# Mutational analysis of a minibinder against a MarR-type protein

The target was a MarR-type helix-turn-helix domain-containing protein from Katanobacteria, and the sequence used may represent a single domain of it. Its binding site was largely helical, with aromatic and aliphatic side chains lying among several basic residues.

Target sequence: MGKTREQSIQMLLEKLACIFRTVASNTEFPFKQNHLNKTQAHILFFVARSKNDIAVKDLAKALKITSGAVTQYLNELVTKGLVKREEDQKDRRILKITLTESTKKHFETFKKVYFSAVCPLFADLADGEINQIAALLGKIRTDF

Starting binder sequence: MDDDDDDERRRQAFLLVAFLVAFFPENKESRTVVKIVIRALLAEEKDEDNRRSLQSWLDYLDSR

Co-folded model of the target and the binder:
Amino acid sequence: MGKTREQSIQMLLEKLACIFRTVASNTEFPFKQNHLNKTQAHILFFVARSKNDIAVKDLAKALKITSGAVTQYLNELVTKGLVKREEDQKDRRILKITLTESTKKHFETFKKVYFSAVCPLFADLADGEINQIAALLGKIRTDF
Amino acid sequence: MDDDDDDERRRQAFLLVAFLVAFFPENKESRTVVKIVIRALLAEEKDEDNRRSLQSWLDYLDSR
Repeated sequence: MGKTREQSIQMLLEKLACIFRTVASNTEFPFKQNHLNKTQAHILFFVARSKNDIAVKDLAKALKITSGAVTQYLNELVTKGLVKREEDQKDRRILKITLTESTKKHFETFKKVYFSAVCPLFADLADGEINQIAALLGKIRTDF
Repeated sequence: MDDDDDDERRRQAFLLVAFLVAFFPENKESRTVVKIVIRALLAEEKDEDNRRSLQSWLDYLDSR
């Protein structure tokens, strides 16, 4: 074999980057017309993954910015129709941040576009080969 | 190669990472690939706010 272990690892990383870049290029983000900066996008995705309704203080802590800065970004997202403030069911004095129904639908549509972009990349692989790749990826350490 | 095309590619990568972190955090294989991409993006990123966002995503995936 003419390749070193280092060369083989580098080739693998390049192929992973190529696959990721291909998926990214073919999955147009649905909020493009909203002209979100990266912090607004970061907040939007944190809200999206929250199953317990997230409050301003939780966002401030997660992003390591002030609550005032979070409030400014949230006001813009509310104006854009992407999020809303709702009373917490257990304590109506607490306001939680949630996605609007329109935004939830956009994320569901985006998931479909994402899978449509991903599935054809694996057309030349048998199901067993896909499962083998997944198992091998599971052995890679990412806890450093 | 046009610098604007490279900036758009990095922006698209940033947004796809955010999507994967938000919707697929429990999938170990996806976490592996996304962590590798985040570290590659961090190596190139100079904006402190963007670096903080990328690090926050990496920290979140590490806690999963």

The 64-residue binder laid helix 1 across target F20, F29, F45 and Y114. Helix 2 met the target's C-terminal segment, and helix 3 lay against target H42 and R49. All structures and binding outcomes here are predictions, unsupported by experimental measurement. Each mutant was made from, and compared with, the working design, meaning the best sequence up to that point.

## Helix 1 and the aromatic surface

The first mutation, R11→D, replaced a helix 1 arginine that only grazed target L36. It was predicted to be advantageous and entered the working design. The aspartate rested against target K38 and formed a salt bridge with it. Reversing the charge near this lysine probably outweighed the loss of hydrogen bonds from binder K35 and S56 to the target backbone.

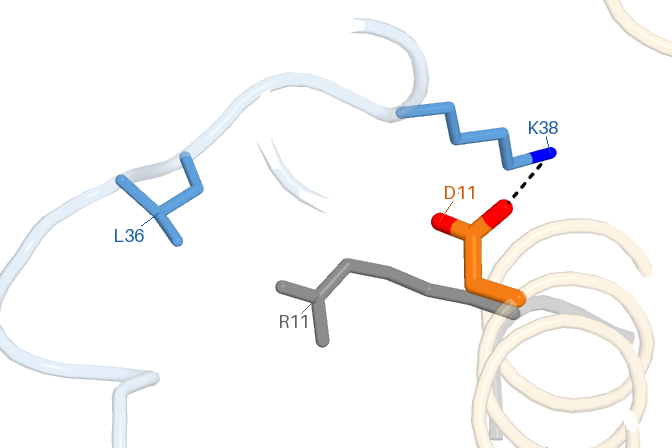
Binder R11→D beside target L36 and K38, with the old side chain in gray, the new one in orange and target residues in blue. The close-ups each come from a single predicted structure, whose polar contacts are dashed; the text counts only contacts that most of the models share.

L16→V shortened a leucine seated among target F20, V23, A24 and Y114. The calculation strongly disfavored this mutant. No reliable binding pose emerged, but valine, being shorter and less suited to a helix, plausibly failed to fill this hydrophobic pocket.

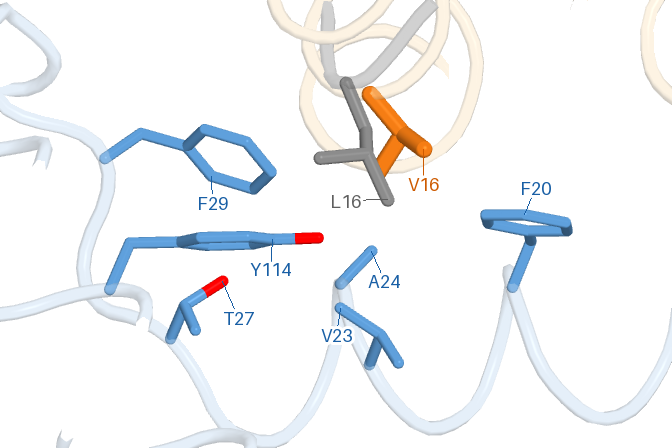
Binder L16→V among target F20, V23, A24 and Y114.

L16→W/F19→I/N50→S altered the same leucine along with binder F19, which contacted target F45, F110, K111 and Y114, and binder N50, which met target K38 from helix 3. The combination was predicted to be severely damaging. The binder could not be placed with confidence. Tryptophan may have overfilled the leucine pocket, although its effect could not be separated from the other two.

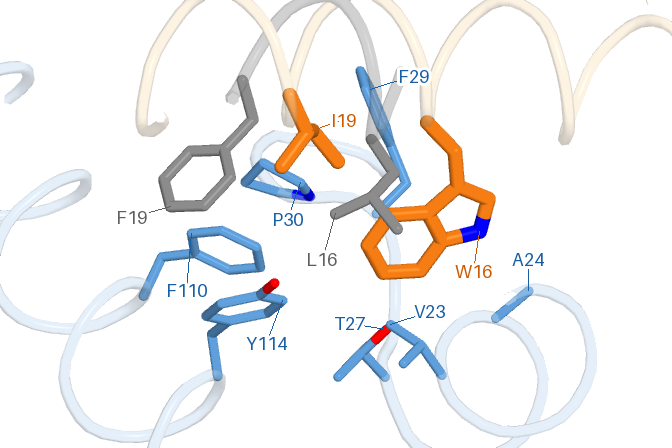
Binder L16→W and F19→I near target V23, A24, F29, F110 and Y114.

F19→I alone removed the ring lying against target F45, F110, K111 and Y114. This was computed to be highly unfavorable. Again there was no dependable pose, so this mutation could have sufficed to disrupt the preceding mutant. The target's aromatic cluster probably needed the reach and flat face of phenylalanine.

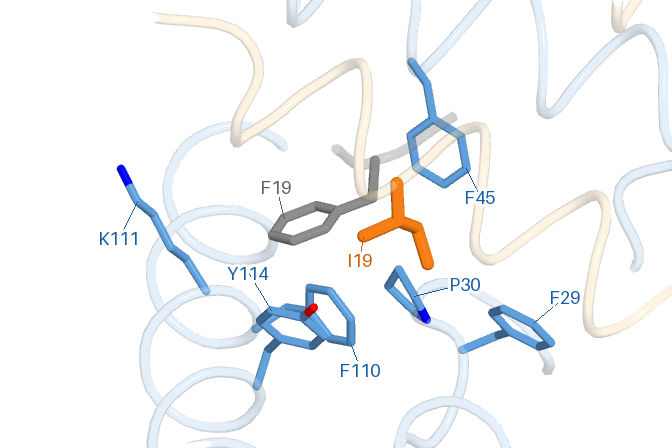
Binder F19→I among target F45, F110, K111 and Y114.

L15→F enlarged a helix 1 leucine whose only partner was target F29. The calculation favored the mutation, and it joined D11 in the working design. The phenylalanine kept that contact and also reached target K38 and A41, suggesting that the ring covered surface the leucine had left open.

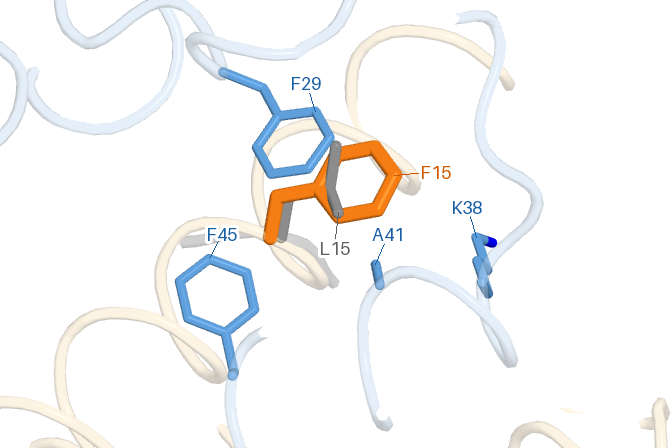
Binder L15→F with target F29, K38, A41 and F45.

At the end of helix 1, F23→V replaced a ring that touched target F45, F107 and K111. The predicted effect was strongly deleterious. Valine retained target F107 and K111 but lost F45, while neighboring binder F24 parted from target F115. New contacts with target R49 apparently did not compensate for the reduced aromatic packing.

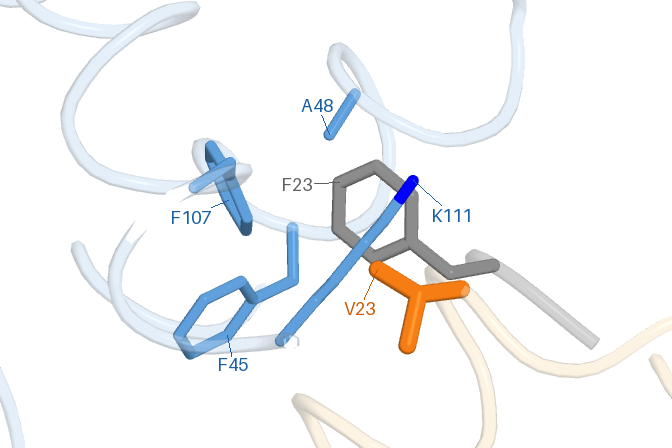
Binder F23→V with target F45, A48, F107 and K111.

## The flanks of helix 1

F14→N put a small amide in place of a ring resting against target K38. The result was computed to be markedly unfavorable. Asparagine made no persistent contact with the target, and binder F15 also lost its hold on the lysine. The original ring probably covered the lysine's aliphatic stem and helped position it against binder F15.

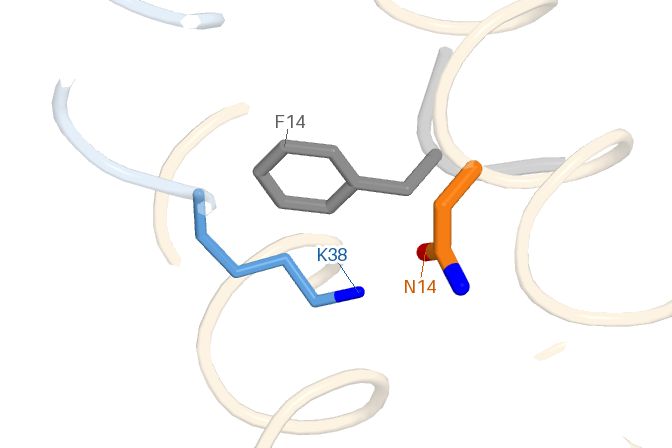
Binder F14→N beside target K38.

R9→I removed a positive charge that sat close to target R21. It was predicted to be neutral and was not retained. Isoleucine lay against the target arginine, but relieving the repulsion brought no evident gain, perhaps because solvent already screened these charges.

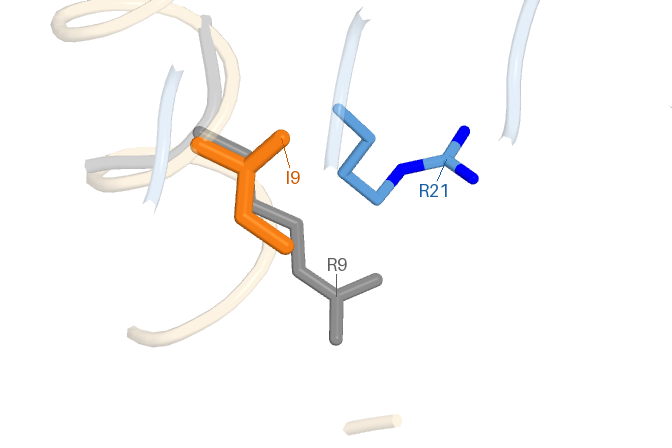
Binder R9→I beside target R21.

In F14→S/V17→W/F24→V, the original binder residues touched target K38, target F20 and, from the loop after helix 1, target Y114 and F115, respectively. This mutant was heavily disfavored by the calculation. With no trustworthy pose, the cause remained unresolved. Both the loss of two rings and crowding by tryptophan could have contributed.

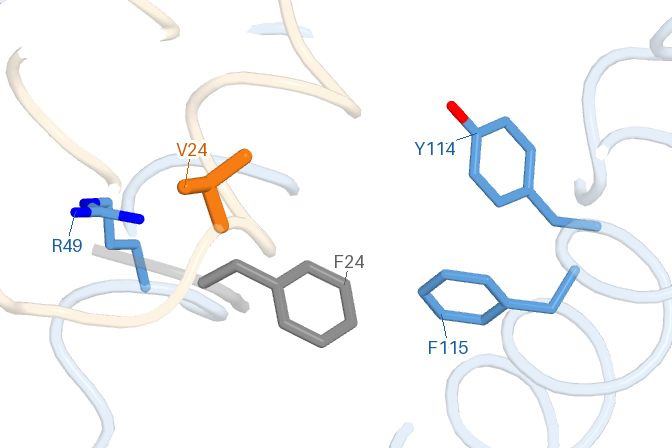
Binder F24→V with target R49, Y114 and F115.

F15→A cut back the ring that spanned target F29, K38 and A41. The truncation was predicted to be very damaging. Alanine touched only target F29, as leucine had. Comparison of the three residues suggested that the value of phenylalanine lay in bridging all three partners.

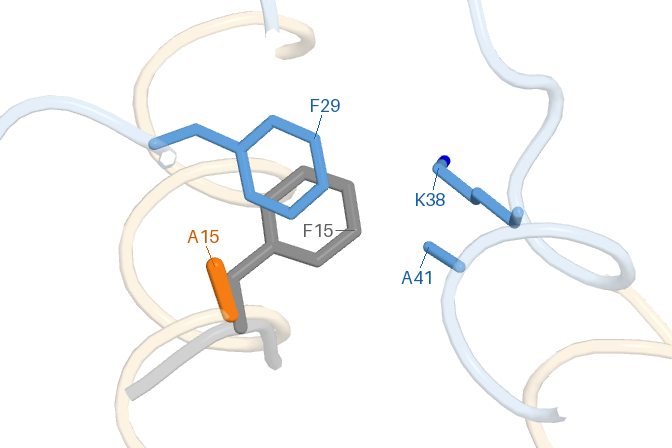
Binder F15→A with target F29, K38 and A41.

## Contacts across the three helices

E8→D/F14→L/D49→E changed a glutamate that formed a salt bridge with target K32, the ring on target K38, and a helix 3 aspartate that brushed target T39. The calculation disfavored the set. Binder E49 hydrogen-bonded to target T39 and contacted K38, but neither D8 nor L14 of the binder held a stable contact. The losses on helix 1 probably outweighed any gain on helix 3.

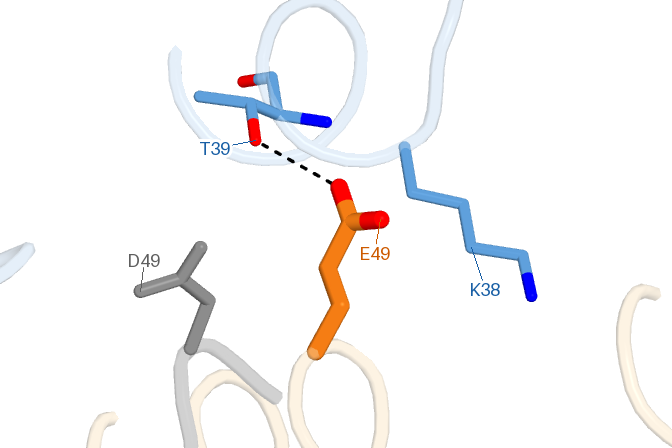
Binder D49→E with target K38 and T39.

A18→G/T32→K/D49→E affected one position in each helix, where the old residues lay against target F45, against target I140 and marginally against target T39, respectively. Predicted to be beneficial, the three mutations passed together into the working design. Binder K32 hydrogen-bonded to the backbone of target G138 and I140 and touched target T142, while binder E49 hydrogen-bonded to target T39 and Y73. The glycine kept little contact with target F45. The longer polar side chains may have supplied the gain by reaching new partners, but none of the mutations was tested alone.

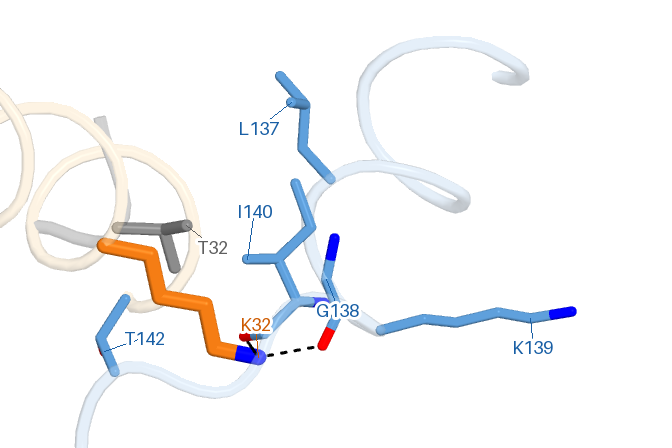
Binder T32→K with target L137, G138, K139, I140 and T142.

Q12→K/F14→A/F19→Y replaced a glutamine against target A24 and S25, the ring on target K38, and the ring among target F45, F110, K111 and Y114. The outcome was computed to be very unfavorable. The lysine kept only target A24, and the alanine had no lasting contact. The tyrosine gained target F107 but lost K111 and Y114. Its hydroxyl may have displaced the ring, although removal of binder F14 was itself a plausible cause.

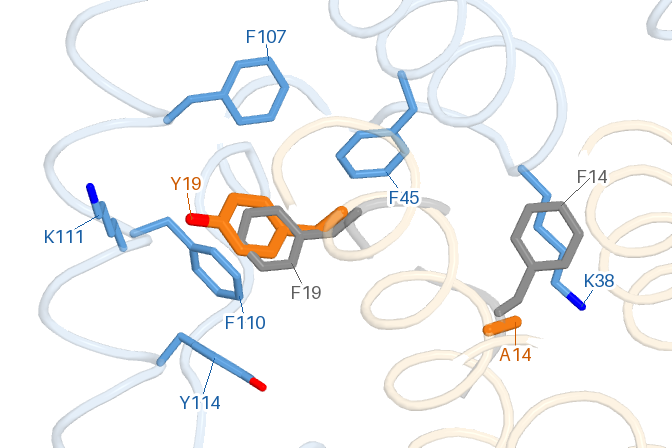
Binder F19→Y and F14→A with target K38, F45, F107, F110, K111 and Y114.

F14→E/G18→D/V21→Q introduced polar side chains at the contact with target K38 and at two positions that only skimmed target F45 and R49, respectively. A severely deleterious effect was predicted. No credible pose was obtained. Any attraction between glutamate and the target lysine presumably failed to offset losing the ring and placing a carboxylate beside an aromatic surface.

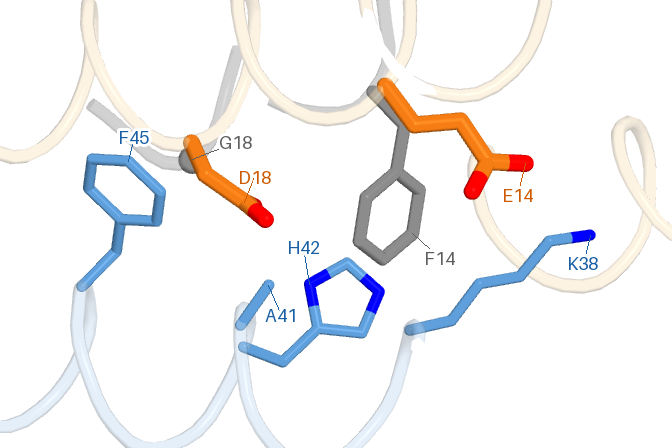
Binder G18→D and F14→E with target K38, A41, H42 and F45.

D62→R reversed a charge near the end of helix 3, where the aspartate had no regular target partner. The mutation was predicted to be tolerated without benefit, leaving the working design unchanged. Arginine made only glancing contact with target F144, consistent with a peripheral position.

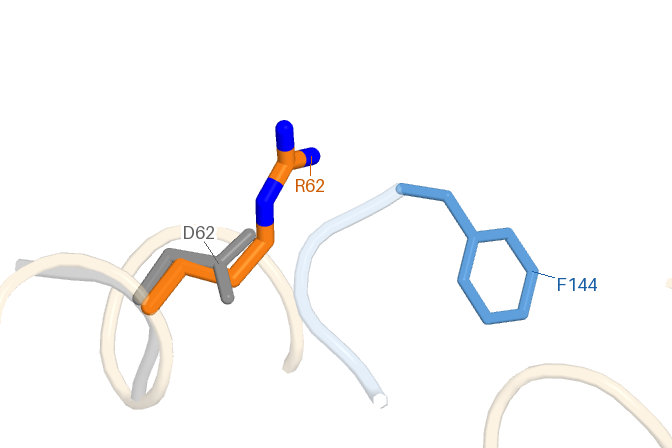
Binder D62→R near target F144.

F14→V exchanged the ring on target K38 for a small hydrophobic side chain. The calculation disfavored it by a wide margin. Valine did not engage the target consistently, and hydrogen bonds were lost from binder K32 to target I140 and from binder E49 to target Y73. Since leucine had also lost contact here, hydrophobicity alone seemed insufficient without the size and shape of the ring.

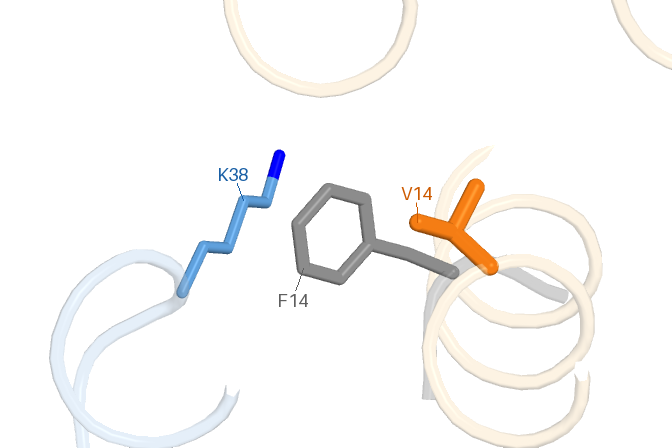
Binder F14→V beside target K38.

## The interface as a whole

The best design overall carried R11→D/L15→F/A18→G/T32→K/D49→E. It was computed to be far more favorable than the starting binder, and its interface was predicted with confidence.

Final binder sequence: MDDDDDDERRDQAFFLVGFLVAFFPENKESRKVVKIVIRALLAEEKDEENRRSLQSWLDYLDSR

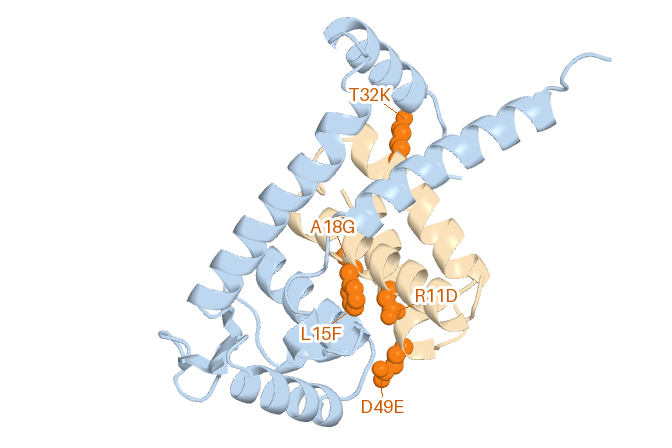
The final complex, with the target in pale blue, the binder in pale orange and side chains that differ from the start as orange spheres.

The predictions favored an interface carried by a hydrophobic helix 1. Binder position 16 suited leucine, fitted among target F20, V23, A24 and Y114, and positions 19 and 23 suited phenylalanine against the surface formed by target F45, F107, F110, K111 and Y114. Target K38 was best met by phenylalanines at binder positions 14 and 15 together with an aspartate at position 11. Lysine at binder position 32 and glutamate at 49 added hydrogen bonds on the flanking helices, although they were favored only as a set with glycine at 18.

The calculation argued against shrinking the side chains at binder positions 14, 15, 16, 19 and 23, even to other hydrophobic residues. Tryptophan at 16 or 17, tyrosine at 19 and aspartate at 18 appeared only in disfavored combinations, so the case against each was less certain. Changes of charge at the peripheral binder positions 9 and 62 made little predicted difference.